Reading a minibinder interface on an ACT domain-containing protein

The surface covered by this binder runs from a helix of the target onto the neighbouring beta strands, and mixes aromatic and small nonpolar side chains with histidines and acidic groups. The target is an ACT domain-containing protein from Rhodospirillaceae, possibly just one domain of it, and the binder is a 68-residue minibinder that meets it with two helices. All structures and binding effects here are computed, not measured, and may be mistaken.

Target sequence: MVLLEASTRRGFHEAVHDIAEAINAAGGWVVTHQFFSNRLASIAFELPARELAAFAAALGDLGVTLHQPVPDRGTEATEIAVQLSITFVQDGPDIRRDVPAFG

Starting binder: SKELIRELKNMANEAFKIYVLLRKALEEAEEGDREEIEELIERVEFIMAILRQLIKAEREIVRREEQQ

A model of the two together, with the target as the first chain:
Amino acid sequence: MVLLEASTRRGFHEAVHDIAEAINAAGGWVVTHQFFSNRLASIAFELPARELAAFAAALGDLGVTLHQPVPDRGTEATEIAVQLSITFVQDGPDIRRDVPAFG
Amino acid sequence: SKELIRELKNMANEAFKIYVLLRKALEEAEEGDREEIEELIERVEFIMAILRQLIKAEREIVRREEQQ
């Protein structure tokens, strides 16, 4: 299980859709999800471990900023479980909304 | 078979993308349309749940075959 945290200023539905397409492109699939009032999404998915680094780069290209580096899984074909928590920032750059993100 | 697992995953991915589009439509919907969109969301959530169970079951079949 890999736990990832991210944030984006993109709209909720557009960003989640693009993330789902990036998961598909990496050979993965979405297992479950939880959406909290368009301010927080949690997506549980699986993908081949070797694709994790490229997936992380794709998130950056989509305007989704990861808060932690991802592990390099080399050439492992084994599917790994990932839980991605995304905060959707709607206010100015120096104002944060405190949203509980436990799950 | 591994081919069936791949097809089920593709179906699950498409269902999830449809679910996201329905959530967007619900947010933009007028009051008269909301109940119909909510029903579609429930149907897609049910399809996603079924696909998860089918993937789980087929993975077990493949795992056992590879152990033989």

At the outset, the binder's first helix lays Lys9, Asn13, Phe16, Tyr19 and Val20 across the target, from its Trp29 to its His13. The second helix adds Met48, Arg52, Ile55 and Arg59 along the strands. In each step, a script makes replacements in the template, meaning the best design so far, and the variant is compared with that template.

Q: What is the predicted net effect on binding when the template is altered to give p.Val20His+p.Arg52Pro?

A: A large net loss, so the template stays. In the first helix, His20 gains a hydrogen bond to the backbone of target His13 but gives up the contact Val20 makes with target Phe35. In the second, Pro52 still meets target Trp29 and Val31 but lacks the arginine's hydrogen bond to the Val31 backbone. Binder Lys17 and Lys24 lose interactions too. Proline tends to disrupt helices and histidine is bulkier and more polar than valine, so either could be responsible.

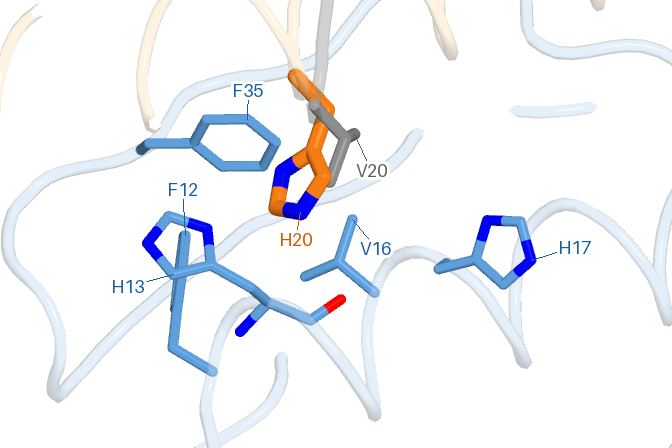
Close-up of p.Val20His near target His13, Val16 and Phe35, with the old side chain gray, the new one orange and the target's residues blue. Here and below, any dashes link polar atoms that lie close in one sampled model; some don't hold up in repeat predictions, and the text doesn't count them.

Q: Does p.Asn13Asp+p.Phe16Tyr bring about stronger predicted binding than that of the template?

A: No, predicted binding weakens greatly, and the pair is dropped. Binder Asn13 normally hydrogen-bonds to target Asn24 and the backbone of Gly28 and Val30, while Phe16 nestles among target Val16, Ala20, Val30, His33 and Phe35. The variant cannot be placed reliably on the target, so its contacts are unknown. Plausibly, a charge beside backbone carbonyls, a hydroxyl in a mostly nonpolar pocket, or both are costly.

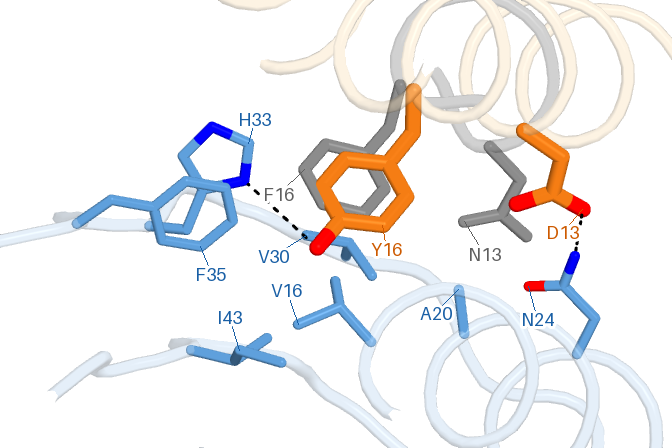
Close-up of p.Asn13Asp+p.Phe16Tyr with target Val16, Ala20, Asn24, Val30, His33 and Phe35.

Q: Would p.Lys9Leu+p.Phe16Asn leave the modelled binder holding the target any differently?

A: Yes, far more weakly in the prediction, and the template stands. Again no dependable bound arrangement emerges. Leucine cannot form the salt bridge from binder Lys9 to target Glu79, and a small polar asparagine seems a poor substitute for the ring of binder Phe16.

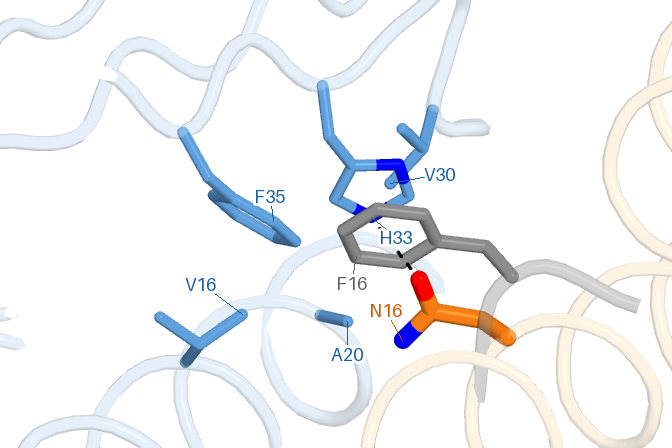
Close-up of p.Phe16Asn with target Val16, Ala20, Val30, His33 and Phe35.

Q: What is the predicted binding consequence of p.Lys9Ser+p.Tyr19Arg?

A: Decline. Neither replacement is kept. Ser9 still touches target Trp29, but the salt bridge to Glu79 is gone. Arg19 reproduces the tyrosine's contacts with target His33 and Phe35 and adds a hydrogen bond to the Gly103 backbone. Elsewhere, binder Phe16 and Arg23 gain contacts, while Lys24 loses its backbone hydrogen bond to target His13. The missing salt bridge, or a charge where a ring sat, may outweigh the additions.

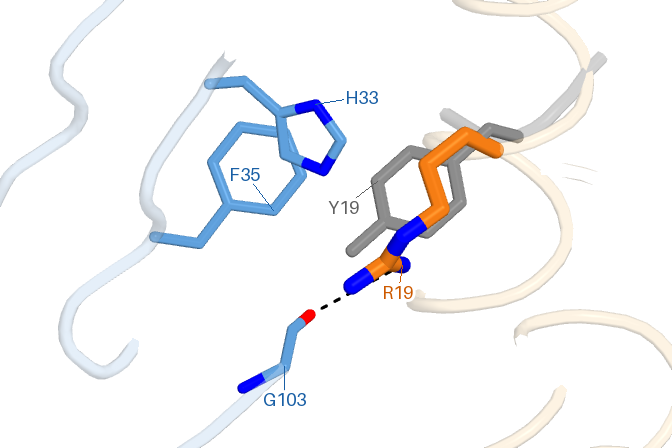
Close-up of p.Tyr19Arg with target His33, Phe35 and Gly103.

Q: A quick check on p.Lys17Ile+p.Arg23Asp: predicted gain, loss or wash?

A: Gain, and this variant becomes the template. Ile17 lies against target His17 and Glu21, as the lysine did. Where Arg23 only leaned on target Phe35, Asp23 also hydrogen-bonds to His13 and forms a salt bridge with Arg97. Binder Val20 picks up target His17, and Glu27 loses its hydrogen bond to target Asn38. Putting a negative charge near a target arginine is an appealing explanation, although the isoleucine may share the credit.

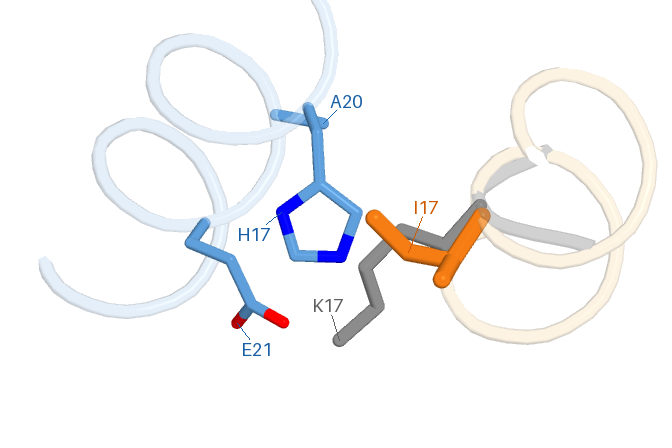
Close-up of p.Lys17Ile with target His17, Ala20 and Glu21, the old binder laid onto the new pose.

Q: Does p.Met48Leu+p.Arg59Gln make the binder bind better in the model?

A: No, predicted binding stays about the same, as does the template. Leu48 only grazes target His33, which the methionine rests against, and Gln59 gives up the salt bridges to target Glu46 and Glu79. Meanwhile binder Arg6 and Arg52 gain hydrogen bonds to the target's Gly27 backbone and His33, respectively. Those salt bridges may be worth little, or the gains may offset them.

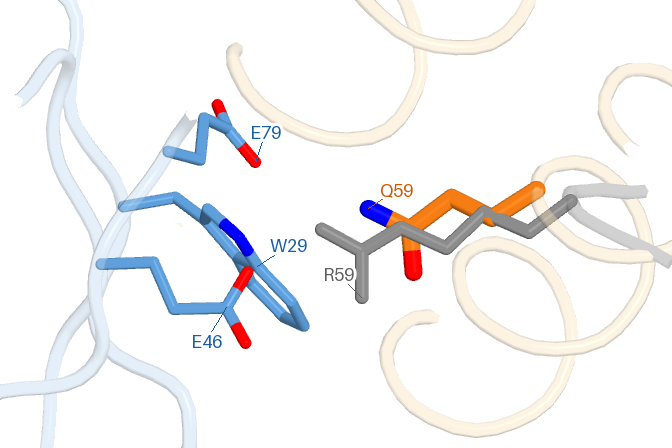
Close-up of p.Arg59Gln with target Trp29, Glu46 and Glu79.

Q: What net effect on binding is expected from p.Glu27Asp+p.Ile55Tyr?

A: A net loss, and the variant is set aside. The shorter Asp27 nearly loses touch with target His13. Tyr55 keeps the isoleucine's contact with target Trp29 and adds a hydrogen bond to Glu79, but binder Asn13 loses its bond to the target's Val30 backbone. The larger ring may nudge the binder out of position, though the contacts do not settle the cause.

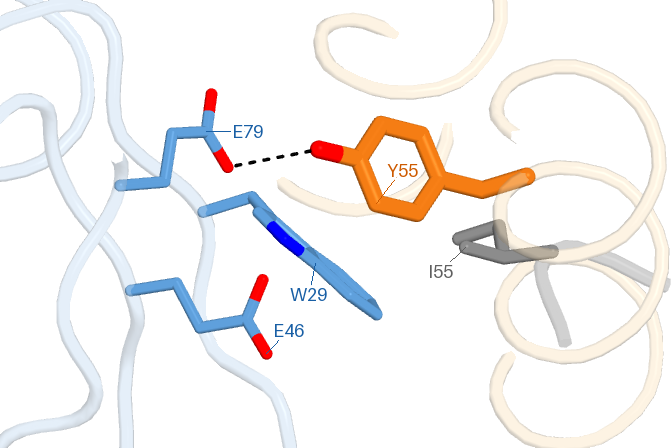
Close-up of p.Ile55Tyr with target Trp29, Glu46 and Glu79.

Q: Does stronger predicted binding result from p.Phe16Tyr+p.Glu27Ile?

A: No, predicted binding weakens, so the template holds. Tyr16 occupies the pocket and hydrogen-bonds to target His33, but loses Phe35. Ile27 merely brushes target His13 and Arg97, and binder Asn13 again loses its bond to the Val30 backbone. The pocket can evidently accommodate tyrosine in the model, yet may prefer a ring with no hydroxyl.

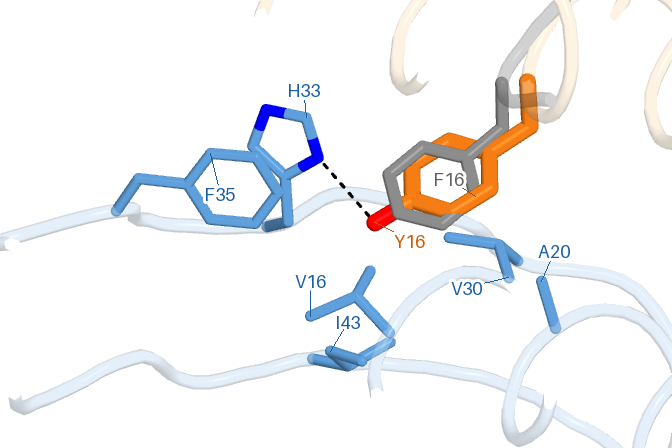
Close-up of p.Phe16Tyr with target Val16, Ala20, Val30, His33 and Phe35.

Q: Would p.Lys24Met+p.Glu27Met change how well the binder is predicted to hold the target?

A: No, essentially not, and the template is retained. Both methionines lie against target His13 like the residues they replace, and the backbone hydrogen bond at binder position 24 survives. Binder Arg6 gains bonds to the backbone of target Gly27 and Gly28. At this end of the first helix, a long side chain seems to serve whether charged or not.

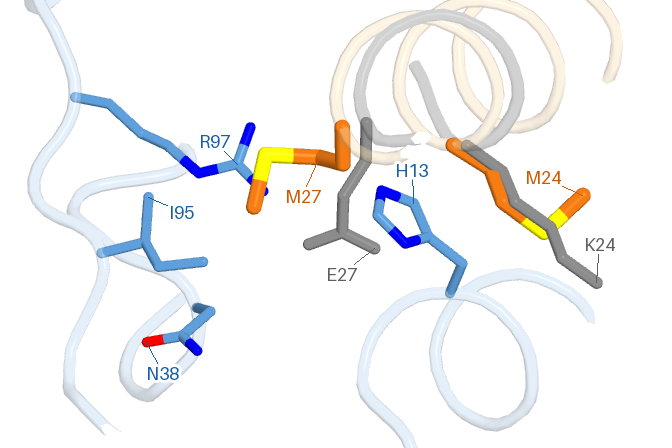
Close-up of p.Lys24Met+p.Glu27Met with target His13, Asn38, Ile95 and Arg97.

Q: What verdict describes the computed binding consequence of p.Glu45Leu+p.Lys56Arg?

A: Improvement. Both second-helix replacements enter the template. Glu45 skims target Pro100, whereas Leu45 skims His33, Phe102 and Gly103. Neither Lys56 nor Arg56 makes a lasting target contact here, and binder Val20 loses target His17. These contacts do not explain the gain, though leucine may suit the target's fairly nonpolar tail better than an acid does.

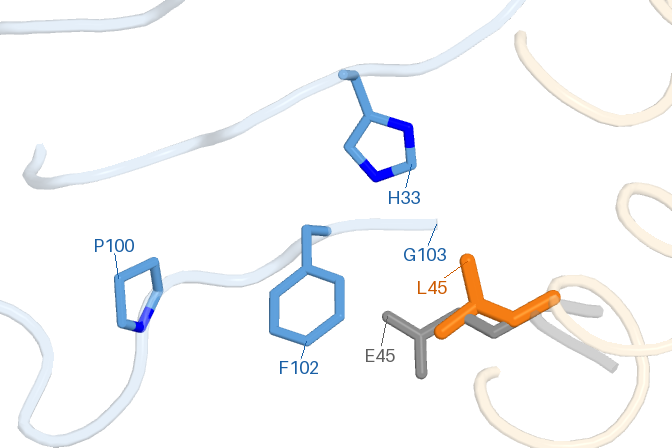
Close-up of p.Glu45Leu with target His33, Pro100, Phe102 and Gly103.

Q: Is p.Asn10Thr+p.Phe16Val a predicted gain, loss or wash?

A: A heavy loss, leaving the template as it is. Thr10 gives up only a faint contact with target Asn24. Val16, however, reaches just Val30 of the pocket that phenylalanine fills. Binder Val20 and Met48 gain contacts with target Phe35 and His33, respectively, but an underfilled pocket probably matters more.

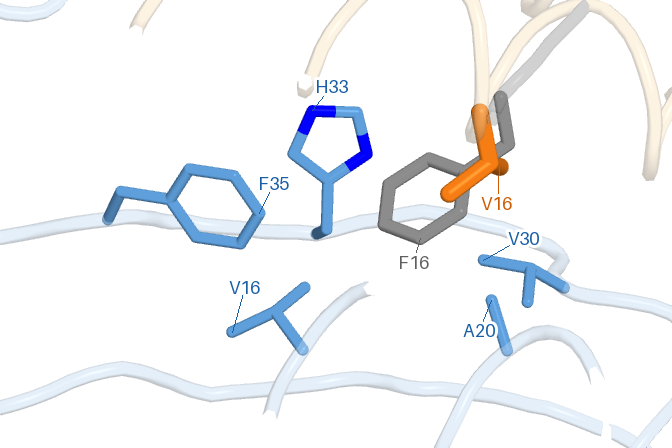
Close-up of p.Phe16Val with target Val16, Ala20, Val30, His33 and Phe35.

Q: Is the binder expected to bind better with p.Asp23Ser+p.Glu31Gly?

A: No, it is expected to bind far worse, and the pair is discarded. Ser23 keeps the hydrogen bond to target His13 but loses the close fit against it and the salt bridge with Arg97. Binder position 31 has no regular target contact before or after, though glycine could loosen the second helix. The result suggests a role for the aspartate's charge without isolating it.

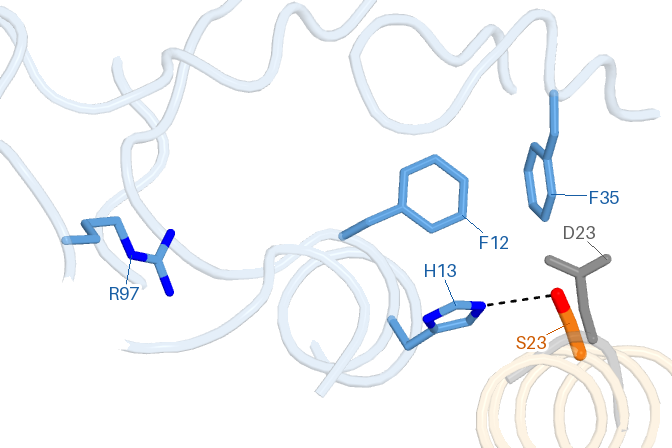
Close-up of p.Asp23Ser with target Phe12, His13, Phe35 and Arg97.

Q: What is the net effect on predicted binding of p.Tyr19Phe+p.Arg59Gln?

A: A net gain, giving a new template. Phe19 sits against target His33 and Phe35 just as the tyrosine does in this template, so the hydroxyl appears dispensable. Gln59 again surrenders the salt bridges to target Glu46 and Glu79, but now binder Arg56 pairs with Glu46 and leans on Trp29, while Met48 meets target His33. The earlier neutral step with Gln59 had lysine at 56, so the benefit may come from Arg56 taking over, from Phe19, or from both.

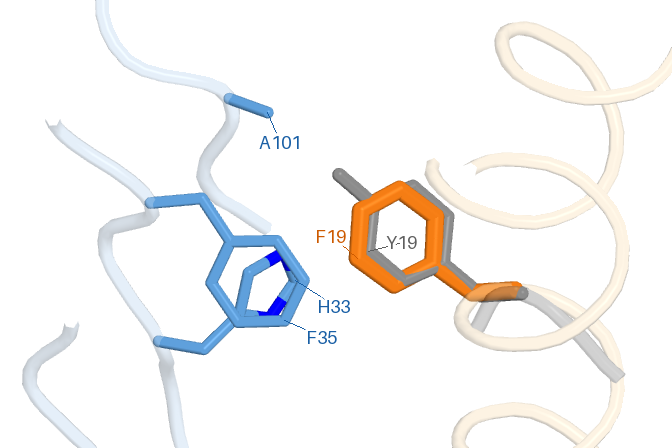
Close-up of p.Tyr19Phe with target His33, Phe35 and Ala101.

Q: Does p.Ile17Lys+p.Asp23Glu yield stronger modelled binding than the template?

A: No, modelled binding weakens, and Ile17 and Asp23 remain. Lys17 keeps contact with target His17 and adds a salt bridge to Glu21. Glu23 preserves the bridge to target Arg97 but loses the aspartate's hydrogen bond to His13 and its contacts with His13 and Phe35. The shorter acid probably fits better, though the return to lysine may also cost something.

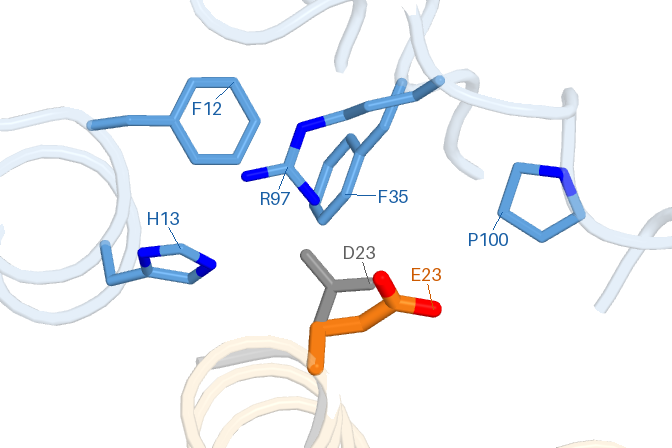
Close-up of p.Asp23Glu with target Phe12, His13, Phe35 and Arg97.

Q: Would p.Asn13Arg+p.Ile55Met leave predicted binding any different?

A: No, it is essentially unchanged, and the template stays. Arg13 trades the asparagine's hydrogen bonds and Trp29 contact for a salt bridge with target Glu21, still touching Asn24. Met55 meets target Trp29 as isoleucine does. Binder Lys9 bonds to the target's Gly27 backbone as Arg6 lets go of Gly27 and Gly28, and Phe16 loses target Phe35. The asparagine's network thus looks replaceable, perhaps because the new interactions compensate.

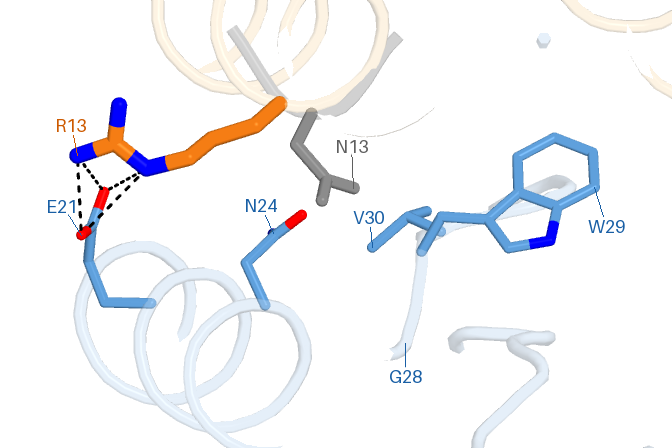
Close-up of p.Asn13Arg with target Glu21, Asn24, Gly28, Trp29 and Val30.

Q: What is the predicted consequence of p.Phe16Val+p.Gln59Ser for binding?

A: Decline, and a steep one, so the variant is not kept. Val16 once more touches only target Val30, and Ser59 loses the glutamine's slight contacts with Glu46 and Glu79. Binder Asp23 and Arg56 slip off target Phe35 and Trp29, respectively. Valine at 16 has now fared badly with two different partners, which points to the missing ring.

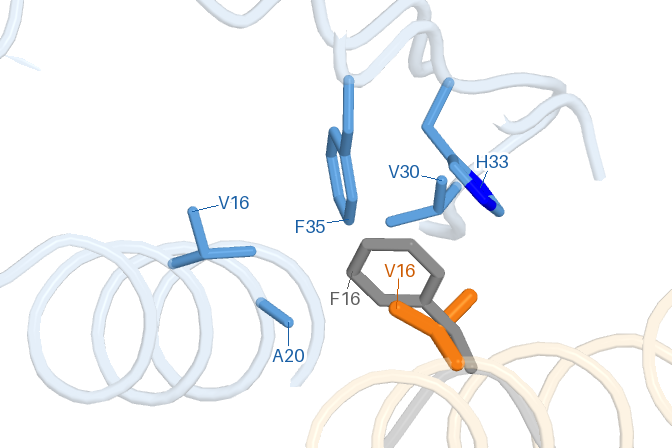
Close-up of p.Phe16Val with target Val16, Ala20, Val30, His33 and Phe35.

The best design overall carries p.Lys17Ile+p.Tyr19Phe+p.Arg23Asp+p.Glu45Leu+p.Lys56Arg+p.Arg59Gln. It is predicted to bind far better than the starting design, with a confidently modelled interface.

Final binder: SKELIRELKNMANEAFIIFVLLDKALEEAEEGDREEIEELIERVLFIMAILRQLIRAEQEIVRREEQQ

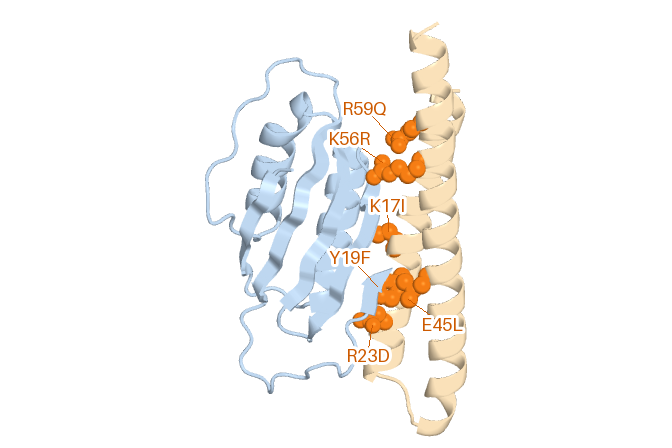
The whole final complex, with the target pale blue, the binder pale orange and the side chains that differ from the start as orange spheres.

What does this target want? Since replacements come in pairs, each preference is an inference. The predictions most consistently favor phenylalanine at binder position 16, filling the pocket of target Val16, Ala20, Val30, His33 and Phe35. Around it they favor phenylalanine at 19, nonpolar residues at 17 and 20, and aspartate at 23, short enough to engage target His13 while pairing with Arg97.

Around target Trp29, the favored design keeps Lys9 paired with Glu79, Arg52 bonded to the Val31 backbone and isoleucine at 55, with methionine apparently tolerated. It adds Arg56 facing target Glu46, with glutamine at 59 and leucine at 45. Position 13 seems to accept asparagine or arginine, and 24 and 27 tolerate methionine.

The predictions argue against smaller or more polar residues at 16 and against serine or glutamate at 23. They also counsel caution with aspartate at 13, tyrosine at 55, removal of the charge at 9, and proline or glycine in the helices. An added hydrogen bond or salt bridge does not by itself mean better predicted binding, especially when a snug fit is lost in exchange.